Scientist: Let's start with a small single-chain binder and how it sits on its target. The target is an RTX toxin-activating lysine-acyltransferase from Azospirillum, possibly one domain of it: MLITNKTTLNGAQSTNLSLENAASLTMAALLGEIVRLLTQSPTHRHQFLADLEWSVMPALMLRQIHLFRSKGRVVGVALWATVSDEVDARLSSGSTRLAPYEWKSGEILWLVDIVAPFGGAERMLDQLANTIFTKRTIKLLKKRTDGKIIVDTVTAT
Scientist: The starting binder has 70 residues: SLKDIPKEIINLLKEYARSRGESLEIYKEDGRHAVLFIPIKDKELVKKFNEKYKNDPDVLGVDFTEDDFN

Predicted structure:
């Protein structure tokens, strides 16, 4: 059995996170690290592998992915899209599925998914806003404590 | 079914596992496909996993570890 639990989770959340440019990795490395991370996420662990064809592969082919490392280990992944007004309206209504061509259909920046099974998603999002997507508004769906899904926005601070 | 998984995805995962010195195992857990990467140099762990699931038609063992041990 491969070790699926990390022994440094708190350290990864509380220390420097390293953003990795997807262009520096092969397609196999990107997909492999994403799948390894998904197996460690309670909310993604049961995702059907066939679903990756629509949920991950388009972003991967476009290299619209950022990996987060702590002490050499991938601890997070962010999938982002730039969408048209029509797609933006659909995402804003709570729909989360994108057709492959929709991942780069316009100028409105969406964080489609962020996988951070060891925590730190807010810090990762802040890092994206302050290093990669400066001068941009990042839109995302956020689940409130009452279970309602809302559109949230993040900008550089 | 395992044949419902796109071949491109399986091939990329095989390539990744090979680059890491690992065996790629795909099996069913709770009706969903799960992935496990097992270090190829842990010969006993690879053997135990393959023996545990050798008669399970829902498990894909991608056994390229034989080439790496020889």
């Amino acid at each position: 059995m491969l070790i699926t639990n990390k022994t440094t989770l708190n350290g990864a959340q509380s220390t420097n996170l390293s953003l990795e440019n997807a262009a520096s990795l092969t397609m196999a490395a990107l997909l492999g690290e994403i799948v390894r991370l998904l197996t460690q996420s309670p909310t993604h662990r049961h995702q059907f592998l066939a679903d990756l064809e629509w949920s991950v592969m388009p972003a991967l082919m476009l290299r619209q992915i950022h990996l987060f490392r702590s002490k050499g280990r991938v601890v997070g992944v962010a999938l982002w899209a730039t969408v048209s007004d029509e797609v933006d309206a659909r995402l804003s209504s709570g729909s989360t599925r994108l057709a492959p061509y929709e991942w780069k259909s316009g100028e409105i920046l969406w964080l489609v998914d962020i996988v951070a099974p060891f925590g730190g998603a807010e810090r990762m999002l802040d890092q994206l806003a302050n290093t990669i997507f400066t001068k941009r508004t990042i839109k995302l769906l956020k689940k409130r404590t009452d279970g309602k899904i809302i559109v949230d926005t993040v900008t550089a601070t | 079914s395992l044949k419902d998984i796109p071949k491109e995805i399986i091939n990329l995962l095989k390539e990744y596992a090979r680059s890491r010195g690992e065996s790629l195992e795909i099996y069913k857990e709770d009706g969903r496909h799960a992935v496990l990467f097992i270090p190829i140099k842990d010969k006993e762990l690879v053997k135990k996993f393959n023996e545990k699931y050798k008669n399970d038609p829902d498990v894909l063992g991608v056994d390229f570890t034989e080439d790496d041990f020889n």

Colleague: Keep in mind that everything said here about binding, structures and outcomes alike, is computed; none of it has been measured. The binder lays helix 1 and one face of a strand pair against target helices and a nearby loop. On helix 1, I9, L12 and L13 meet a greasy patch that includes the target's M27, L31, L52 and M57. Y16 lies along the target's A28, A29 and G32 and hydrogen-bonds to E33 and R36. Around it, R20 pairs with the target's E33, and E22 with its R36. On the strands, I26, H33 and V35 cover the target's L49, F37 rests on its R36, and R32 reaches the loop at H46 and F48.

Scientist: Take the mutant E22H + F37L + P39L. What do the old residues do?

Colleague: E22 makes a salt bridge with the target's R36, F37 packs against that same residue, and P39 has no lasting contact. The mutant is predicted to destabilize the complex strongly, so the starting design stays the running best. The model can't place this binder with confidence, so there are no new contacts to read. Losing the negative charge opposite R36 is a likely contributor, but the three replacements can't be separated.

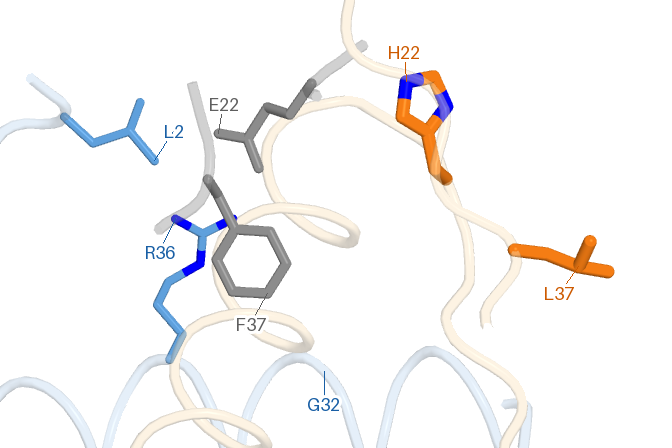
E22H and F37L laid onto the earlier design's pose, with old side chains gray, new ones orange, and the target's L2, G32 and R36 blue. In every panel, a dashed line is a polar contact in that particular model; the text goes by what most predictions agree on, which may be fewer bonds.

Scientist: Next is Y16E + E22M + R32K. Y16 and E22 we've met. What about R32?

Colleague: Its side chain hydrogen-bonds to the backbone of the target's H46 and lies against H46 and F48. The predicted effect is strongly negative, and the running best doesn't change. Again no trustworthy placement comes out. Glutamate has neither the ring nor the hydroxyl of tyrosine, which probably costs contact along the target helix, though two other replacements came with it.

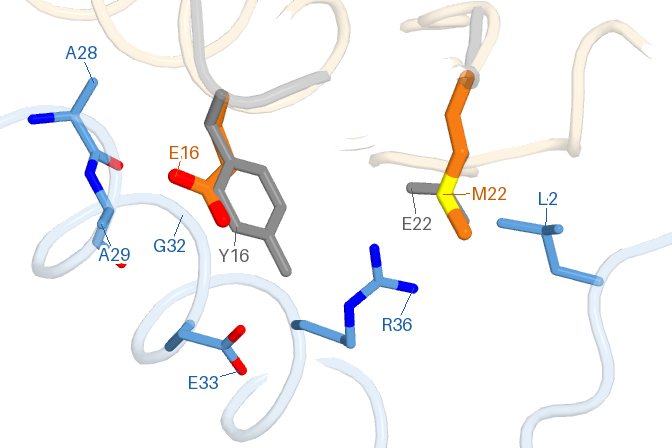
Y16E and E22M laid onto the earlier design's pose, near the target's A28, A29, G32, E33 and R36.

Scientist: Now E8R + G21P + H33Y, spread over helix 1, a loop and strand 2.

Colleague: E8 only grazes the target's M57 and M61, G21 has no steady contact, and H33 covers L49. This mutant, too, is predicted to destabilize the complex by a wide margin, and it is set aside. The binding pose is uncertain, and the old contacts don't explain so large a loss. Proline does stiffen a backbone, so G21P may disturb the binder itself, but that is a guess.

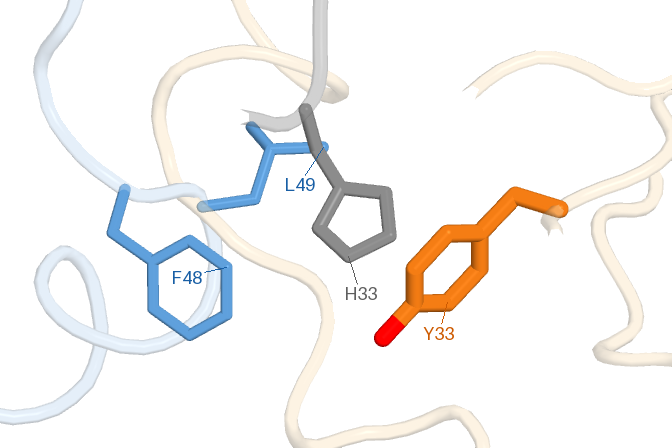
H33Y laid onto the earlier design's pose, beside the target's F48 and L49.

Scientist: The same strand position comes up again in E25K + H33F + A34Q.

Colleague: H33 sits on the target's L49, while E25 and A34 have no steady contact. Here the mutant is predicted to stabilize the complex, and it becomes the running best, so all three replacements are carried forward. K25 still touches nothing, and F33 only brushes Q47 and L49. The clear gain is Q34, whose side chain hydrogen-bonds to the backbone of the target's R45. That polar reach, which alanine lacks, is the likeliest reason, though it isn't isolated.

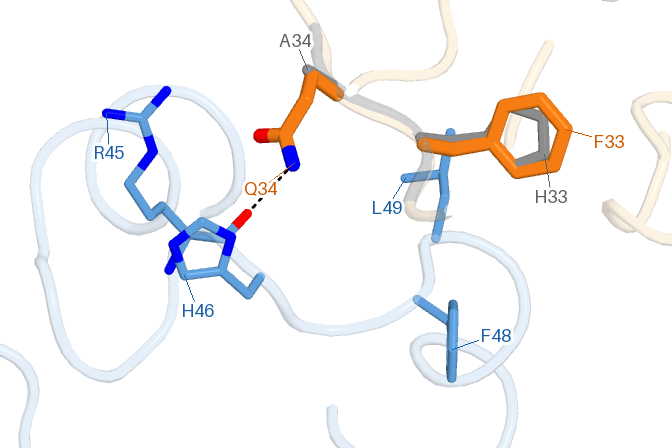
H33F and A34Q near the target's R45, H46, F48 and L49.

Scientist: On that new background, I9L + E29D + F37V.

Colleague: I9 nestles against the target's L52, E53 and M57, F37 against R36, and E29 touches nothing steadily. The predicted effect is strongly negative, and the running best stands. No reliable pose is available. Valine is smaller than phenylalanine and has no ring, so F37V may leave R36 less covered; I9L could matter as well.

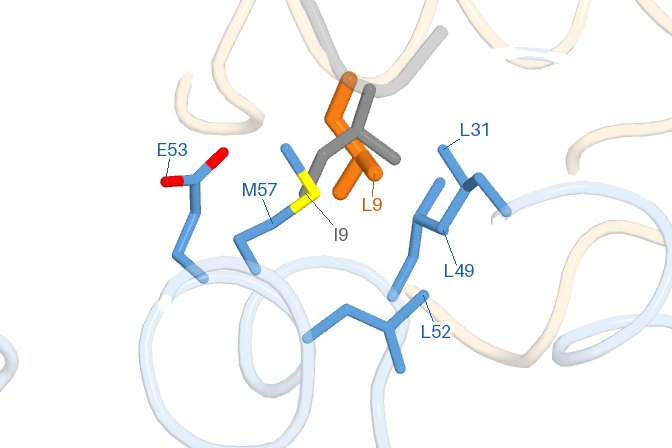
I9L near the target's L31, L49, L52, E53 and M57.

Scientist: What about R20Q + R32K + E44D?

Colleague: R20 forms a salt bridge with the target's E33 but also sits close to R36, which carries the same charge. R32 holds the H46 loop, and E44 is away from the interface. The predicted effect is close to neutral, so the running best is kept. Q20 just skims E33 and R36, K32 still lies on H46 but loses F48 and the hydrogen bond, and D44 makes no contact. Perhaps, at position 20, losing an attraction is offset by easing a repulsion.

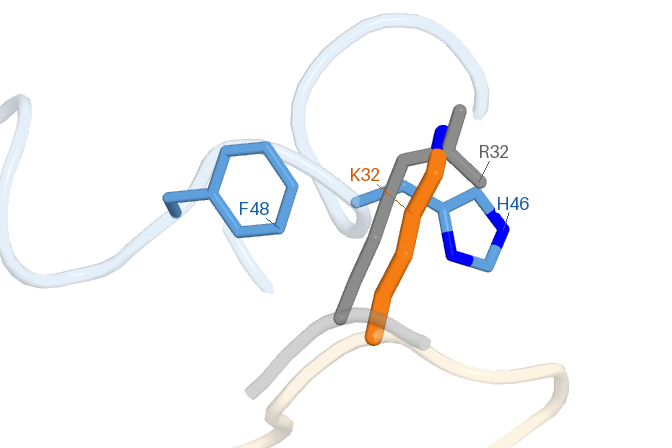
R32K near the target's H46 and F48.

Scientist: Then a mutant away from the contact surface: K14I + G21R + L45K.

Colleague: None of those three old residues has a steady target contact. The mutant is predicted to stabilize the complex and becomes the running best, with all three replacements kept. Yet I14, R21 and K45 don't touch the target steadily either. The contacts offer no explanation, and I wouldn't credit any one of them.

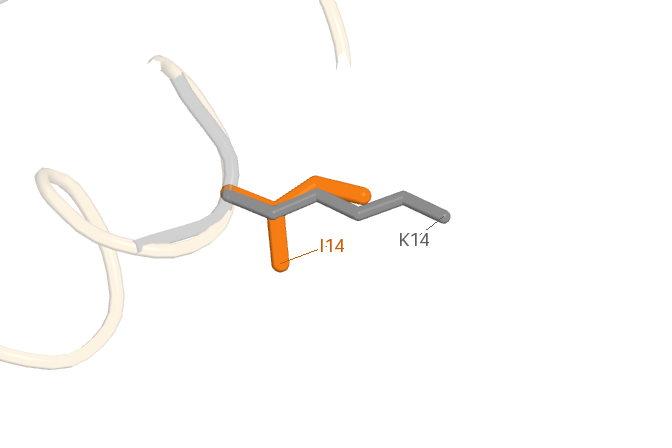
K14I, with no target residue close enough to be drawn.

Scientist: Next, F33N + Q34E + F37G, all on strand 2.

Colleague: In the running best, F33 lightly meets the target's Q47 and L49. Q34 hydrogen-bonds to the R45 backbone and to H46, and F37 now covers both V35 and R36. This mutant is predicted to be strongly destabilizing and goes no further. The new pose can't be trusted. Glycine has no side chain to cover V35 and R36, which probably hurts, but the other two replacements may share the blame.

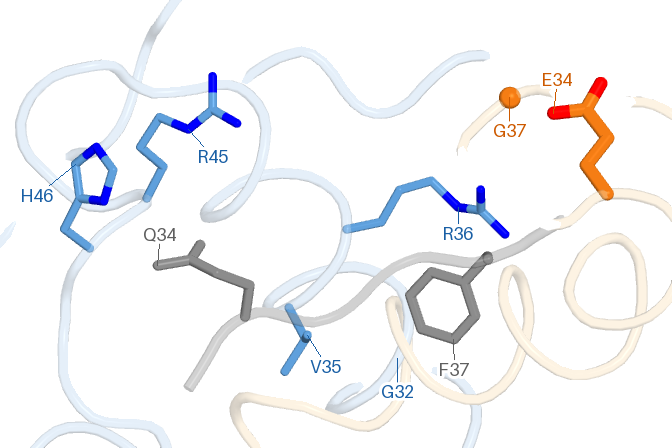
Q34E and F37G laid onto the earlier design's pose, near the target's G32, V35, R36, R45 and H46.

Scientist: And R20I + I26V + F37R?

Colleague: R20 pairs with the target's E33, I26 covers L49, and F37 covers V35 and R36. A large negative effect is predicted, leaving the running best in place. The model settles on no dependable arrangement. F37R would bring a positive charge towards the target's own R36, a plausible source of repulsion, while R20I removes a charge that pairs with E33.

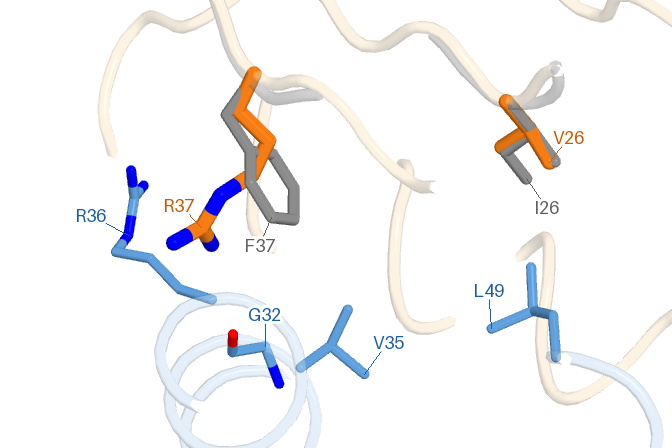
I26V and F37R laid onto the earlier design's pose, near the target's G32, V35, R36 and L49.

Scientist: Y16F looks like a small replacement. It comes as I9V + Y16F + F37M.

Colleague: Y16 is the residue that both lies along the target helix and hydrogen-bonds to E33 and R36. I9 and F37 hold greasy contacts on either side. The mutant is predicted to destabilize the complex strongly, and the running best remains. The binder moves to a different pose: F16 rests on the target's T26 and A29, V9 grazes L19, A23 and R63, and the backbone of M37 bonds to that of T15. Phenylalanine lacks the hydroxyl, so those side-chain hydrogen bonds can't form, which may help explain the shift.

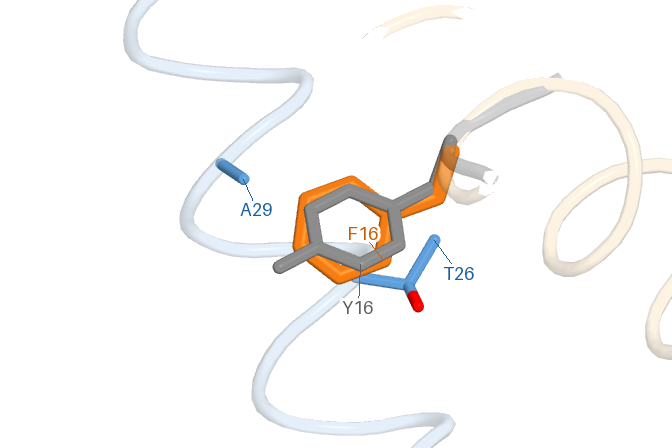
Y16F, with the old binder laid onto the new pose, near the target's T26 and A29.

Scientist: Consider I9L + E15K + F37L.

Colleague: I9 meets the target's L52, E53 and M57, E15 rests on A28, and F37 covers V35 and R36. The predicted effect is strongly negative, so nothing is carried forward. L9 keeps L52 and picks up L49 but loses E53 and M57. K15 still rests on A28, and L37 only skims R36. Leucine has no aromatic ring to spread over that spot, a likely part of the loss.

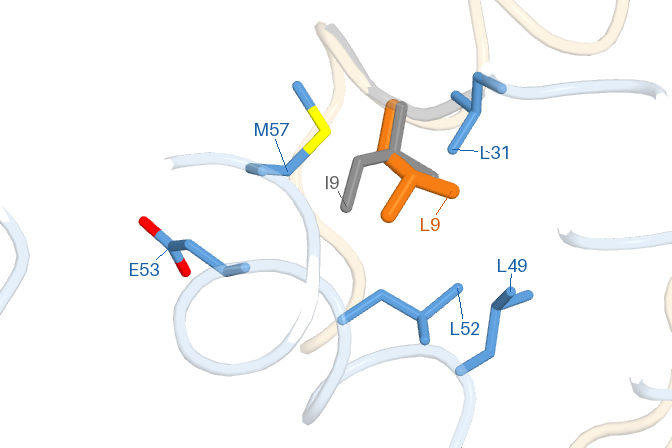
I9L near the target's L31, L49, L52, E53 and M57.

Scientist: D4E + E15Q + Y16D?

Colleague: D4 lightly meets the target's A50, E15 rests on A28, and Y16 plays its central role. The complex is predicted to be heavily destabilized, and the running best is unchanged. There's no firm pose to read. Aspartate is far smaller than tyrosine and has no ring, so Y16D probably gives up much of the helix contact, although it isn't tested alone.

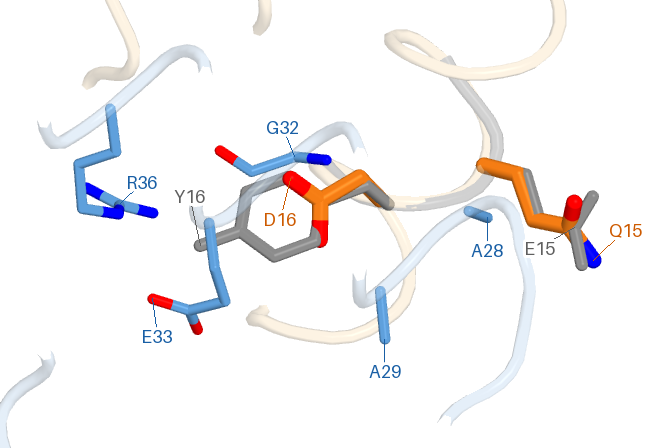
E15Q and Y16D laid onto the earlier design's pose, near the target's A28, A29, G32, E33 and R36.

Scientist: Now one with a bulkier helix residue: D4V + L12F + F33Q.

Colleague: L12 sits among the target's M27, A28 and L31, while D4 and F33 make only light contacts. A strongly negative effect is predicted, and the mutant is dropped. The binder settles elsewhere: F12 meets M27, L30, L60, R63 and I65, Q33 lies on L19 and bonds to it backbone to backbone, and V4 has no steady contact. Phenylalanine is larger than leucine and may not fit the original spot.

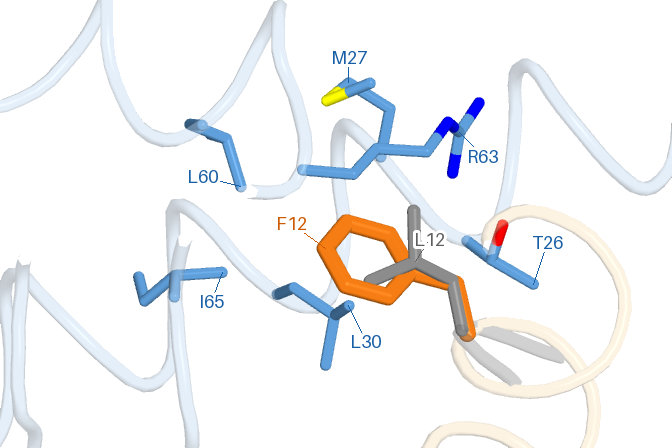
L12F, with the old binder laid onto the new pose, near the target's M27, L30, L60, R63 and I65.

Scientist: D4P + I5L + F37Y keeps an aromatic ring at 37.

Colleague: D4 grazes the target's A50, I5 covers L49, and F37 covers V35 and R36. The mutant is predicted to destabilize the complex, plainly rather than drastically, so the running best stays. Y37 keeps both its neighbours, but L5 only grazes L49 and P4 loses its touch. Elsewhere, Y16 no longer rests on A28 and A29, and I26 lets go of L49. That looser greasy contact may account for the loss, but its origin is unclear.

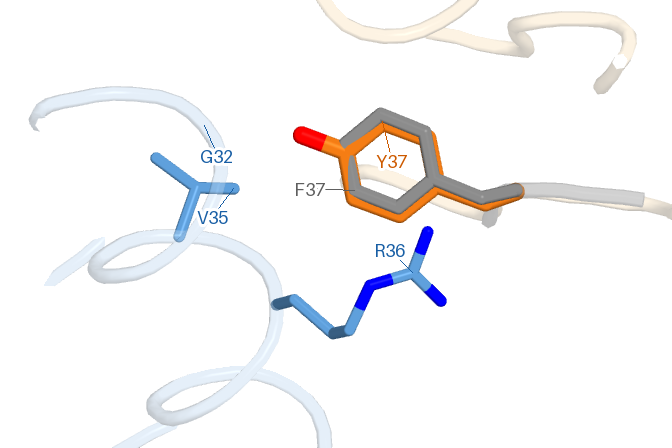
F37Y near the target's G32, V35 and R36.

Scientist: L12I + L13I + I26Q?

Colleague: L12 meets the target's M27, A28 and L31, L13 meets L31 and V35, and I26 covers L49. This is predicted to be strongly destabilizing, and the running best holds. The pose is not reliable. Glutamine sets a polar group where a greasy one faced leucine, a probable cost, but the two helix replacements may matter just as much.

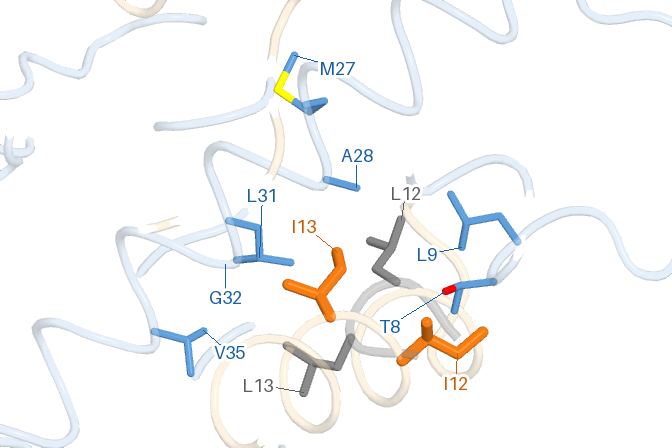
L12I and L13I near the target's M27, A28, L31, G32 and V35.

Scientist: Tryptophan is the largest aromatic. How does I5T + R20Y + F37W do?

Colleague: I5 covers the target's L49, R20 pairs with E33, and F37 covers V35 and R36. The predicted effect is strongly negative, and no replacement is kept. T5 still meets L49 and W37 still covers V35 and R36, but Y20 scarcely reaches E33. F33 gains F48, while R32 loses it and Q34 loses its bond to the R45 backbone. Lost polar contacts probably contribute; they don't show which replacement is responsible.

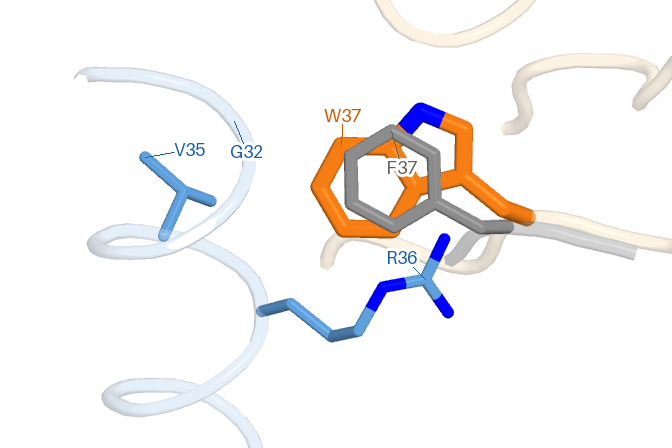
F37W near the target's G32, V35 and R36.

Scientist: P6K + Y16I + R20Q brings back a replacement we've seen.

Colleague: P6 lies against the target's E53, Y16 spans the helix, and R20 pairs with E33. The mutant is predicted to be strongly destabilizing, so the running best stays put. No pose can be relied on. R20Q was nearly neutral in other company, so suspicion falls more on P6K and Y16I. Isoleucine offers neither ring nor hydroxyl.

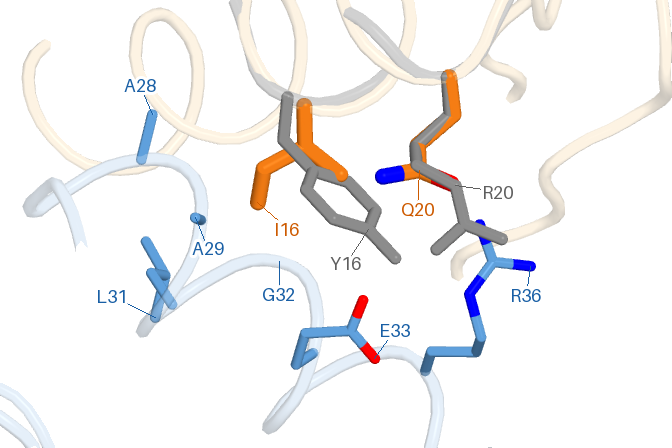
Y16I and R20Q laid onto the earlier design's pose, near the target's A28, A29, G32, E33 and R36.

Scientist: And L12F + E15I + R32S?

Colleague: L12 fills its greasy spot, E15 rests on the target's A28, and R32 holds H46 and F48. Again a strongly negative effect is predicted, and the running best is retained. The binder adopts another pose in which none of the three new residues has a steady contact. Serine is too short to replace arginine's reach, and phenylalanine may again be too bulky at 12.

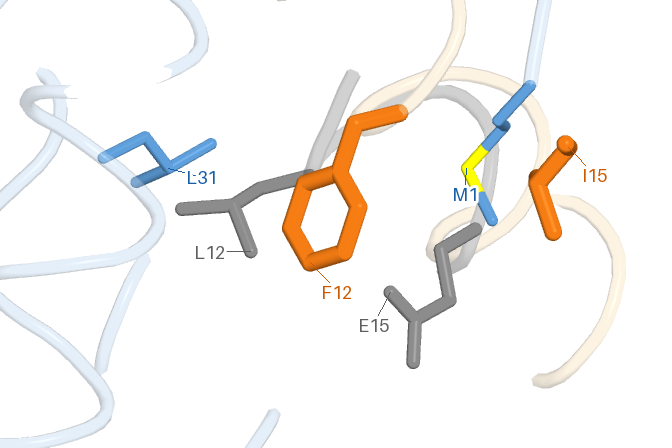
L12F and E15I, with the old binder laid onto the new pose, near the target's M1 and L31.

Scientist: What of E22Q + V35I + F37W?

Colleague: E22 pairs with the target's R36, the binder's V35 meets the target's V35 and L49, and F37 covers V35 and R36. The complex is predicted to be strongly destabilized, and the mutant is rejected. Q22 merely skims R36, and I35 grazes V35 and T39. W37 keeps its contacts, but Y16 loses its packing on R36 and Q34 its bond to the R45 backbone. Glutamine has no charge to pair with R36, a likely part of the cost.

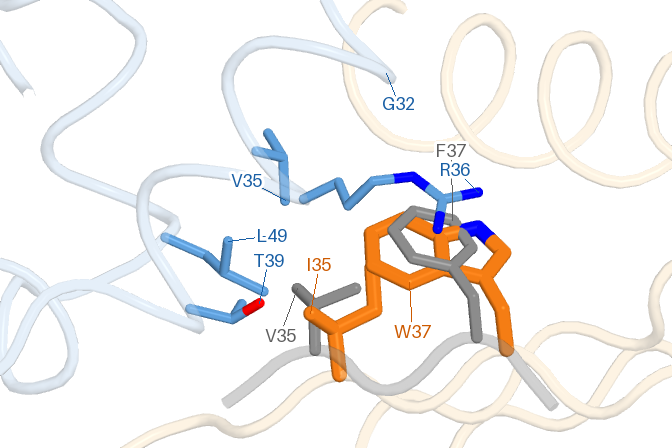
V35I and F37W near the target's G32, V35, R36, T39 and L49.

Scientist: So where does that leave the running best?

Colleague: The overall best is the starting design plus K14I + G21R + E25K + H33F + A34Q + L45K, predicted to be far more stable in complex than the start: SLKDIPKEIINLLIEYARSRRESLKIYKEDGRFQVLFIPIKDKEKVKKFNEKYKNDPDVLGVDFTEDDFN

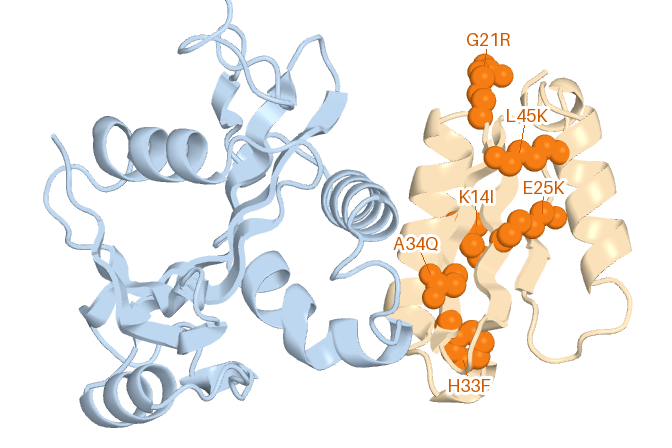
The whole final complex, with the target pale blue, the binder pale orange, and side chains that differ from the start as orange spheres.

Scientist: What does this target want from a binder, then?

Colleague: The predictions favor a greasy helix face, with isoleucine at 9 and leucine at 12 and 13, against the target's M27, L31, L52 and M57. Y16 should stay tyrosine, since it offers both a ring and a hydroxyl; every replacement there is predicted to cost a lot, always alongside others. Beside it, a negative charge at 22 suits the target's R36. At 37, phenylalanine is favored: smaller, charged and even other aromatic side chains all appear in losing mutants, though never alone.

Scientist: And the strands and loops?

Colleague: Keep I5, I26 and V35 greasy around the target's L49, and P6 near E53. A glutamine at 34 is worth having for its reach to the R45 backbone and H46. A long, positive side chain at 32 suits that loop, and lysine may do in place of arginine. R20 pairs with E33, but glutamine was tolerated there once, so it looks less critical. E15 rests on A28, and its replacements only appear in losing mutants, so it's safer left alone.

Scientist: What should a designer avoid?

Colleague: The predictions disfavor polar groups facing L49, added bulk at 12, and loss of the tyrosine at 16. Away from the interface, K14I + G21R + L45K helped as a set for reasons the contacts don't show, so positions that touch nothing still deserve testing. Most of these lessons come from grouped replacements; trying them singly would show which ones hold.